Mutating a nanobody against an ABM domain-containing protein

An alanine on one of the target's helices marked the site, lying where CDR1 and CDR3 of the starting nanobody met. The target was an ABM domain-containing protein from Pseudomonadota, and the binder was a 126-residue VHH.

Target sequence: MIFEIAHIQIKPATHAAFEAAVTQAVPLFQRARGCESMRLERSIENGDAYRLVVGWTTLEDHTVHFRGSDDFQAWRALVGEFFAAPPQVEHMNTVVTGF

Starting binder: QVQLVESGGALVQPGGSLRLSCAASGFISRIYVMRWYRQAPGKEREWVAAILVIGGIPTYEDSVKGRFTISRDDARNTVYLQMNSLKPEDTAVYYCAAASVVNPDSDDFGGFRTHWGQGTQVTVSS

In silico complex, binder last:
């Protein structure tokens, strides 16, 4: 399992609508091939910054199968209005689990 | 291009009910989400409710939960807002909005568009 980390900045005063949109997107991720987990985190230090963390079985499950799906287009339509800048996306392996 | 037409706004007493409609026409096959917003005089437009076109659960802003219901009639390409237990603070122009993907082959941030209706006035007053 690998993790997609999407760093998101949102427009001012859109928090409730953005968080509701991400909640509506949960079924899109639940049915996605190889999607194992999904959560949205809000920065304590910068309340307009968020991090979407998605567990995928393989990198290609995200970068090929999900990104090539109609559900990805639904995701863009749900959340894209709220982005202040293009999200910065990276993929991570867990290499140490301390506890 | 997508056109949205709201209707059903009226003057109503506190505790009353209204049903707003938003009829979508034009190139509607790329609409993925429909929303209701409202704007009270002198205030910024605020989100009220949203529905994901493909089988998503409706969501609501906290102040309207339990009183308002968003629904969609796919056959008529129409979204509704059933508003119950109306309060004076619900007085606003209500806008329908639809989000579509205009460039599905693009991965960029700008591959979507939000379409807005003209608004319909809801007034809750004695």
């Amino acid at each position: 399992m690998i993790f997609e980390i999407a760093h998101i900045q949102i427009k001012p005063a859109t928090h409730a609508a953005f968080e509701a949109a991400v909640t509506q997107a949960v079924p899109l991720f639940q049915r996605a091939r190889g999607c194992e987990s999904m959560r949205l985190e809000r920065s304590i230090e910068n309340g307009d910054a968020y991090r979407l963390v998605v567990g995928w079985t393989t990198l290609e499950d995200h970068t090929v199968h999900f990104r090539g799906s109609d559900d990805f287009q639904a995701w863009r339509a749900l959340v894209g209005e709220f982005f202040a800048a293009p999200p910065q996306v990276e993929h991570m392996n867990t290499v140490v689990t301390g506890f | 291009q997508v056109q949205l037409v709201e209707s059903g706004g009226a003057l109503v007493q506190p505790g009353g009910s209204l049903r707003l409609s938003c009829a979508a026409s034009g190139f509607i096959s790329r609409i993925y989400v429909m929303r209701w917003y409202r704007q009270a005089p002198g205030k910024e437009r605020e989100w009220v409710a949203a529905i994901l076109v493909i089988g998503g659960i409706p969501t609501y802003e906290d102040s309207v939960k339990g009183r308002f219901t968003i629904s969609r009639d796919d056959a008529r390409n129409t979204v509704y807002l059933q508003m119950n237990s109306l309060k004076p603070e619900d007085t606003a122009v209500y806008y329908c909005a639809a989000a579509s993907v205009v460039n599905p082959d693009s991965d960029d941030f700008g591959g979507f568009r939000t379409h807005w209706g003209q608004g319909t006035q809801v007034t809750v007053s004695s």

All structures and shifts in binding came from computation, and none was measured. Residues were numbered sequentially along each chain, without an antibody numbering scheme. Each round put one mutation into the running best, which at first was the starting binder.

Round 1. The mutation p.Val33Glu replaced a CDR1 valine that rested against the target's Ala77 and Leu78. With it, the binder was predicted to grip the target far worse, and the valine stayed. The variant could not be placed reliably, so its contacts were unknown. A carboxylate probably could not make up for the water it would shed beside these nonpolar side chains.

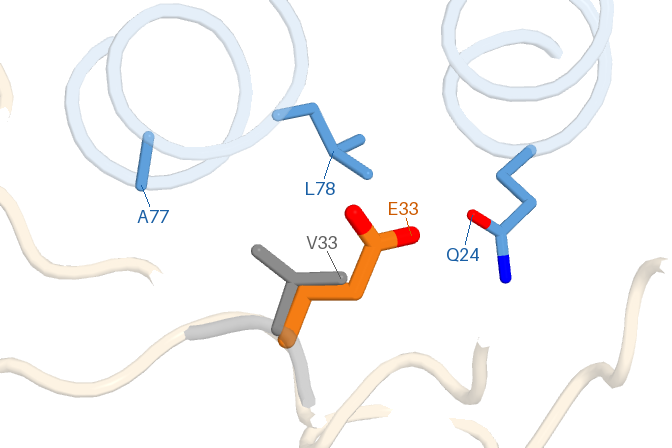
The p.Val33Glu variant laid onto the earlier pose, with the old side chain in gray, the new one in orange, and target Gln24, Ala77 and Leu78 in blue. In every panel, a dashed line is a polar contact in that particular model; a bond that most other predictions lack is treated as absent in the text.

Round 2. In CDR1, p.Tyr32Trp enlarged a ring that lay across the target's Asp70, Gln73, Ala74 and Ala77 and hydrogen-bonded to Asp70. The computed call was that binding went down, and the mutation was dropped. Tryptophan covered the same residues without the Asp70 bond, and binder Thr114 lost its hydrogen bond to target Glu81. The tyrosine hydroxyl likely suited the aspartate better than extra ring surface did.

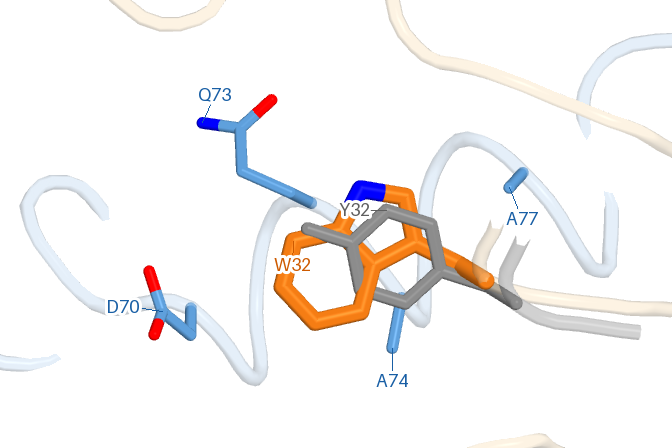
Close-up of p.Tyr32Trp with target Asp70, Gln73, Ala74 and Ala77.

Round 3. The mutation p.Gly111Lys gave a long, positive side chain to a CDR3 position that only grazed the target's Arg76. Introducing it brought a decline in predicted binding, so glycine was retained. Lysine also made little contact with Arg76, although binder Phe109 gained packing against target Phe72, Trp75 and Val79. The loop may have rearranged at a cost that this packing did not repay.

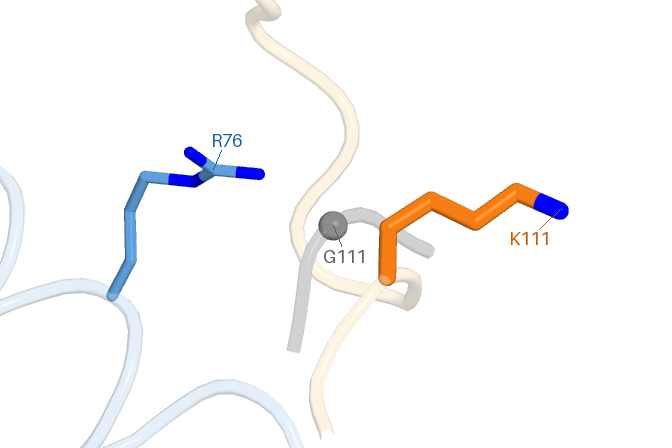
Close-up of p.Gly111Lys with target Arg76.

Round 4. In CDR3, p.Phe112Tyr added a hydroxyl to a ring that sat against the target's Gly80 and Glu81. Carrying it, the nanobody was expected to bind about as well as the running best, which stayed in place. Tyrosine kept the packing and hydrogen-bonded to the backbone of both residues, while binder Thr114 lost its bond to Glu81. The gains and losses may have cancelled.

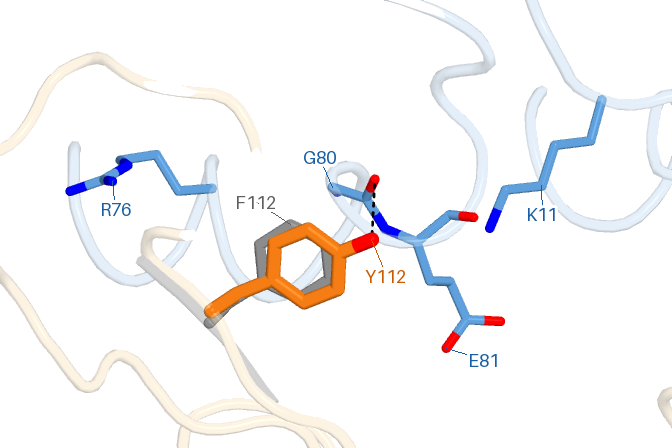
Close-up of p.Phe112Tyr with target Lys11, Arg76, Gly80 and Glu81.

Round 5. The mutation p.Asn103Ala trimmed a CDR3 asparagine that scarcely reached the target's Arg76. When it went into the binder, modelled affinity held about level, and it was not adopted. Ala103 hydrogen-bonded to Arg76 through its backbone. The asparagine's amide had apparently contributed little.

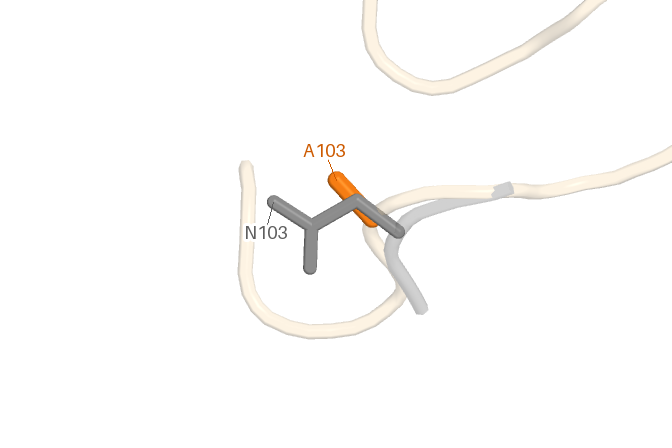
Close-up of p.Asn103Ala, with no target residue near enough to draw.

Round 6. The mutation p.Gly111Arg put a guanidinium group at the CDR3 glycine that brushed the target's Arg76. With this change, the binder's predicted grip was far worse, and the running best stood. No trustworthy pose emerged. Repulsion from Arg76 was conceivable, but as with lysine, the loop may simply have needed glycine's small size or backbone freedom.

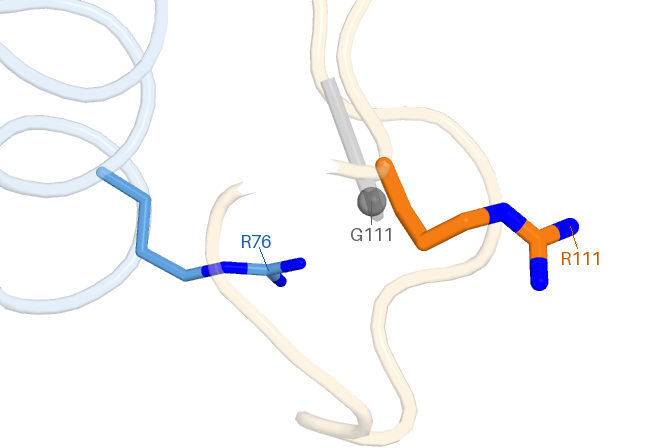
Close-up of p.Gly111Arg with target Arg76.

Round 7. In CDR3, p.Ser106Asp placed a negative charge on a residue whose backbone hydrogen-bonded to the target's Arg76. The call was that predicted binding stayed essentially flat, and serine was kept. Aspartate preserved the bond and formed no salt bridge with the arginine. A contact made through the main chain was plausibly indifferent to this swap.

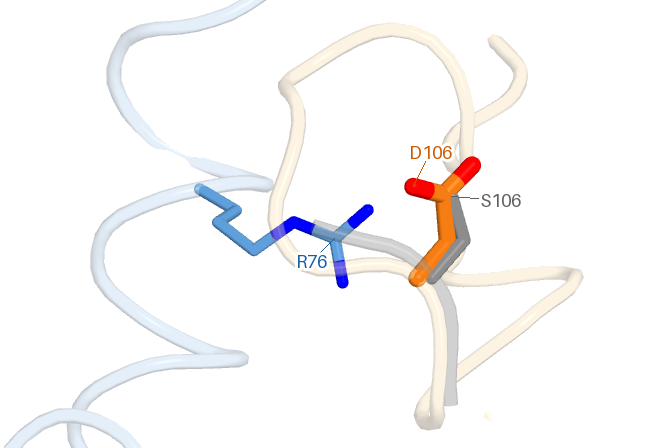
Close-up of p.Ser106Asp with target Arg76.

Round 8. The mutation p.Ala99Val added two methyl groups to a CDR3 residue in contact with the target's Ala77. Introducing it gave an improvement in computed binding, and the variant became the running best. Val99 still met Ala77, and binder Arg30 gained a salt bridge with target Asp70. Valine probably filled the space over the small alanine more snugly, though the salt bridge could also have helped.

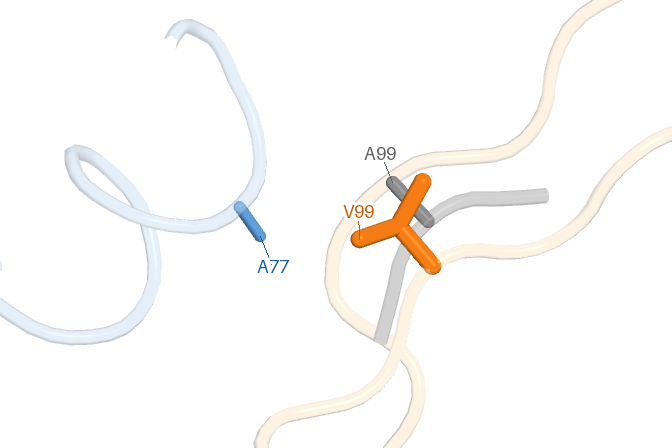
Close-up of p.Ala99Val with target Ala77.

Round 9. Nearby in CDR3, p.Val101Ile lengthened a side chain that leaned on the target's Gln73. Carrying it, the nanobody was predicted to be a stronger binder than the running best, and it went forward with both Val99 and Ile101. Isoleucine kept Gln73 and also reached Ala77, while the salt bridge from binder Arg30 to target Asp70 disappeared. Fuller nonpolar cover of the helix seemed the likeliest source of the gain.

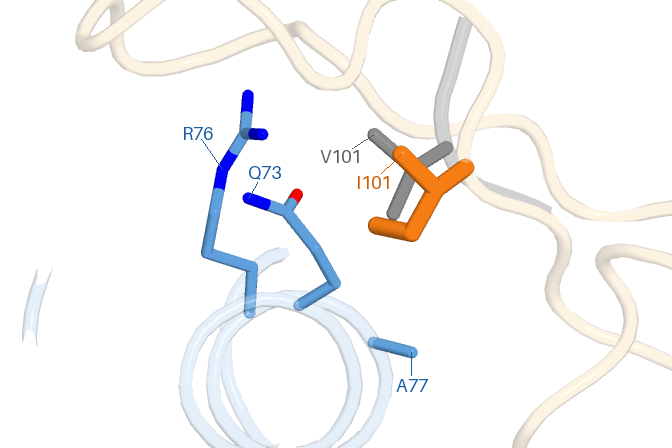
Close-up of p.Val101Ile with target Gln73, Arg76 and Ala77.

Round 10. The mutation p.Val99Ile added a carbon to the valine now resting on the target's Ala77. When it was put in, predicted affinity fell, so Val99 remained. Isoleucine still touched Ala77 but found no new partner, and binder Thr114 lost its hydrogen bond to target Glu81. Together with round 8, this suggested a space that alanine underfilled and isoleucine crowded.

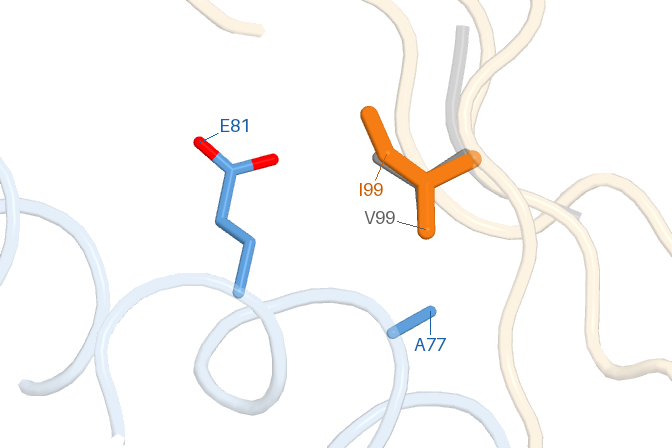
Close-up of p.Val99Ile with target Ala77 and Glu81.

Round 11. In CDR1, p.Arg35Glu reversed a charge. In the running best, this arginine hydrogen-bonded to the backbone of target Leu78, formed a salt bridge with Glu81 and lay against Phe82. With the mutation, the binder was modelled as gripping far worse, and arginine was kept. Glu35 merely skimmed target Gln24. Binder Tyr32, Tyr37 and Trp47 lost their respective contacts with target Ala77, Glu81 and Ala17, while binder Ile54 met target Asp70. Facing Glu81 with another acid probably shifted the whole interface.

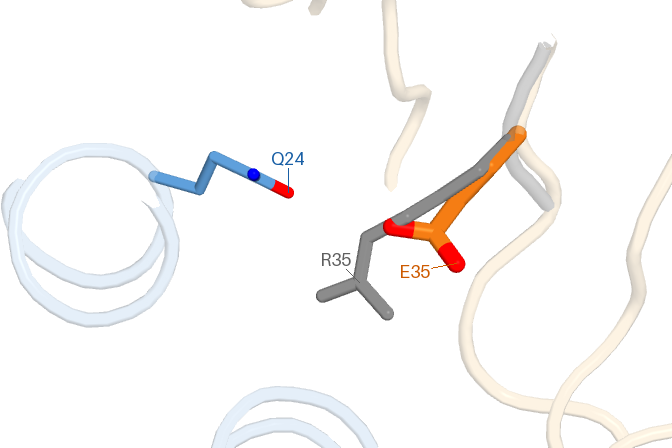
Close-up of p.Arg35Glu with target Gln24, the old binder laid onto the new pose.

Round 12. The mutation p.Gly111Asp placed an acid at the CDR3 glycine on the fringe of the target's Arg76. Here the computed call was that binding went sharply down, and the variant was set aside. Aspartate hardly touched Arg76. Binder Ile54 gained contacts with target Arg31 and Asp70, as did binder Phe109 with target Phe72, but binder Tyr32, Arg35 and Tyr37 parted from Ala77, Phe82 and Glu81, respectively. Since both charges had fared badly here, the loss of glycine's compactness or flexibility was a better explanation than electrostatics.

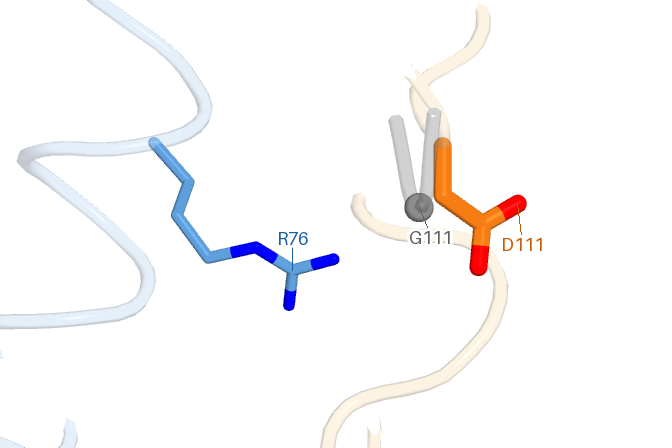
Close-up of p.Gly111Asp with target Arg76.

Round 13. In CDR3, p.Thr114Ile exchanged a threonine that hydrogen-bonded to the target's Glu81 for a nonpolar residue. Introducing it produced a decline in expected binding, and threonine stayed. Isoleucine lay against Glu81 without bonding to it. The same bond had vanished in round 4 at no net cost, so the penalty may have come partly from pressing a hydrocarbon against the carboxylate.

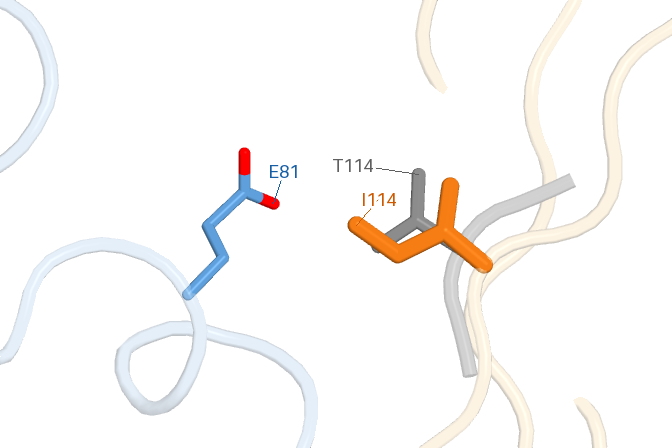
Close-up of p.Thr114Ile with target Glu81.

Round 14. The mutation p.Thr59Trp put a large ring in CDR2, where threonine nestled against the target's Ala20 and Gln24. Carrying it, the nanobody was predicted to be a much weaker binder than the running best, and it was discarded. Tryptophan touched Gln24 and Pro27 but not Ala20. Binder Ile54 met target Asp70, while binder Tyr32, Arg35 and Tyr37 lost the same contacts as in round 12. The ring was probably too bulky to sit against this helix without displacing the binder.

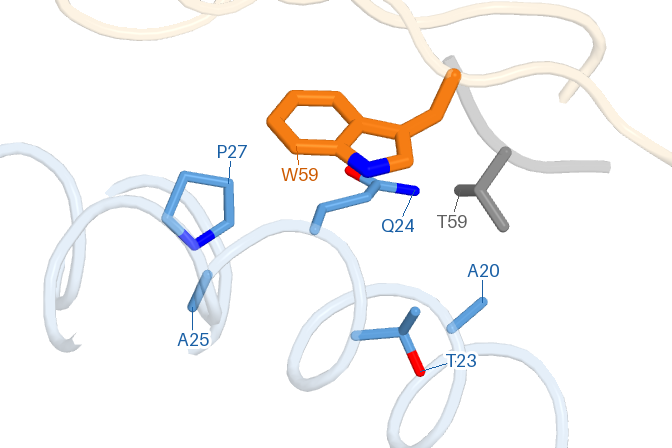
Close-up of p.Thr59Trp with target Ala20, Thr23, Gln24, Ala25 and Pro27.

Round 15. The mutation p.Thr59Tyr substituted a phenol for the same threonine beside the target's Ala20 and Gln24. When it entered the binder, computed affinity fell steeply, leaving the running best unchanged. Tyrosine lay against Gln24 and Pro27 and hydrogen-bonded to the Gln24 backbone. The wider changes of round 14 recurred, and binder Phe109 also reached target Pro87. Both aromatic variants pointed to a shortage of room, which a new hydrogen bond did not offset.

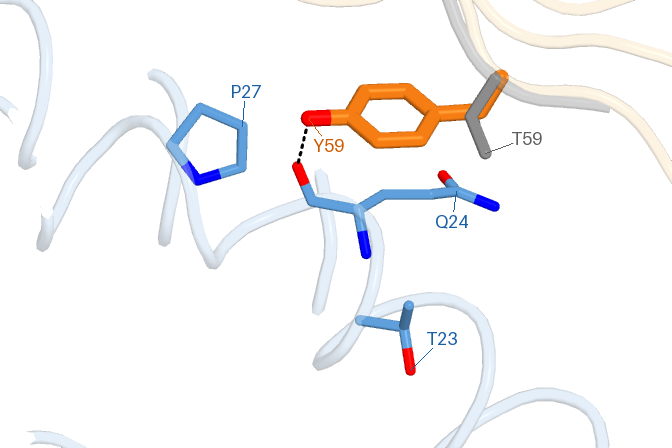
Close-up of p.Thr59Tyr with target Thr23, Gln24 and Pro27, the old binder laid onto the new pose.

Round 16. In CDR1, p.Val33Tyr set an aromatic ring in place of the valine touching the target's Ala77 and Leu78. With it, the binder was expected to grip far worse, and valine was retained. The modelling yielded no dependable pose from which to read contacts. Glutamate and tyrosine are both longer and more polar than valine, so the position appeared to call for a compact, nonpolar residue.

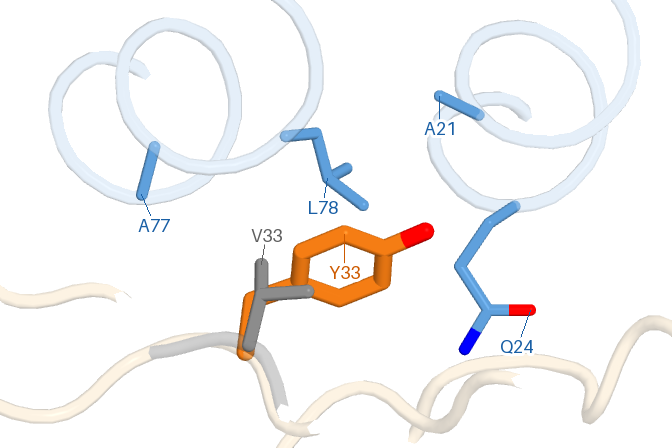
Close-up of p.Val33Tyr with target Ala21, Gln24, Ala77 and Leu78.

Round 17. The mutation p.Ile57His changed a CDR2 isoleucine that covered the target's Gln24 and Pro27 and bonded to Gln24 through its own backbone. The call was that predicted binding went down, and the mutation was not kept. Histidine preserved both interactions with Gln24 but lost Pro27, and binder Leu52 came away from target Leu28. A flat, polar ring presumably matched this nonpolar patch less well than a branched hydrocarbon.

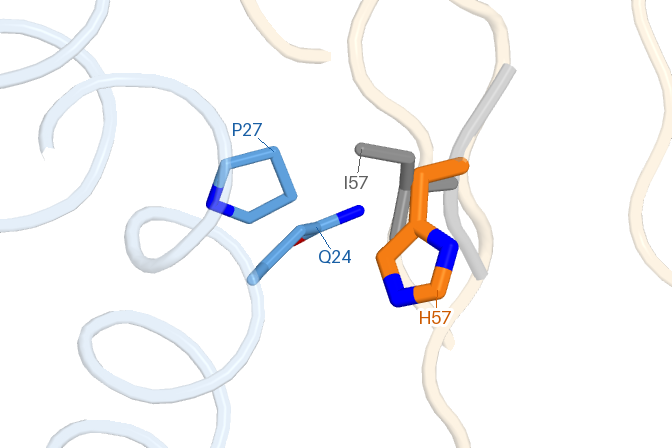
Close-up of p.Ile57His with target Gln24 and Pro27.

The best design overall was the one from round 9, carrying p.Ala99Val/p.Val101Ile. It was predicted to bind far better than the starting nanobody, and its interface was modelled with confidence.

Final binder: QVQLVESGGALVQPGGSLRLSCAASGFISRIYVMRWYRQAPGKEREWVAAILVIGGIPTYEDSVKGRFTISRDDARNTVYLQMNSLKPEDTAVYYCAAVSIVNPDSDDFGGFRTHWGQGTQVTVSS

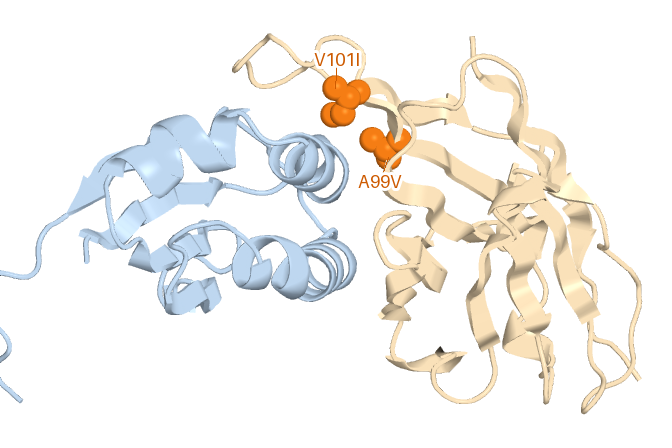
The whole final complex, with the target in pale blue, the binder in pale orange and the side chains of p.Ala99Val/p.Val101Ile as orange spheres.

The predictions favored closely fitted nonpolar side chains around the target's Ala77 and Leu78: valine at binder positions 33 and 99, and isoleucine at 101. Around that core they favored polar partners for the target's acids, with binder Tyr32 at Asp70 and binder Arg35 and Thr114 at Glu81. Along the target helix bearing Ala20, Gln24 and Pro27, they preferred a small residue at binder position 59 and an aliphatic one at 57.

In CDR3, the models held target Arg76 through the binder's backbone, tolerated the swaps tried at 103, 106 and 112, and favored glycine at 111 despite its slight contact. Binder Tyr37, Trp47, Leu52 and Phe109 also lined the interface but were never varied. The predictions argued against an acid at binder position 33 or 35, an aromatic ring at 33 or 59, either charge at 111, a nonpolar residue at 114, and more bulk than valine at 99.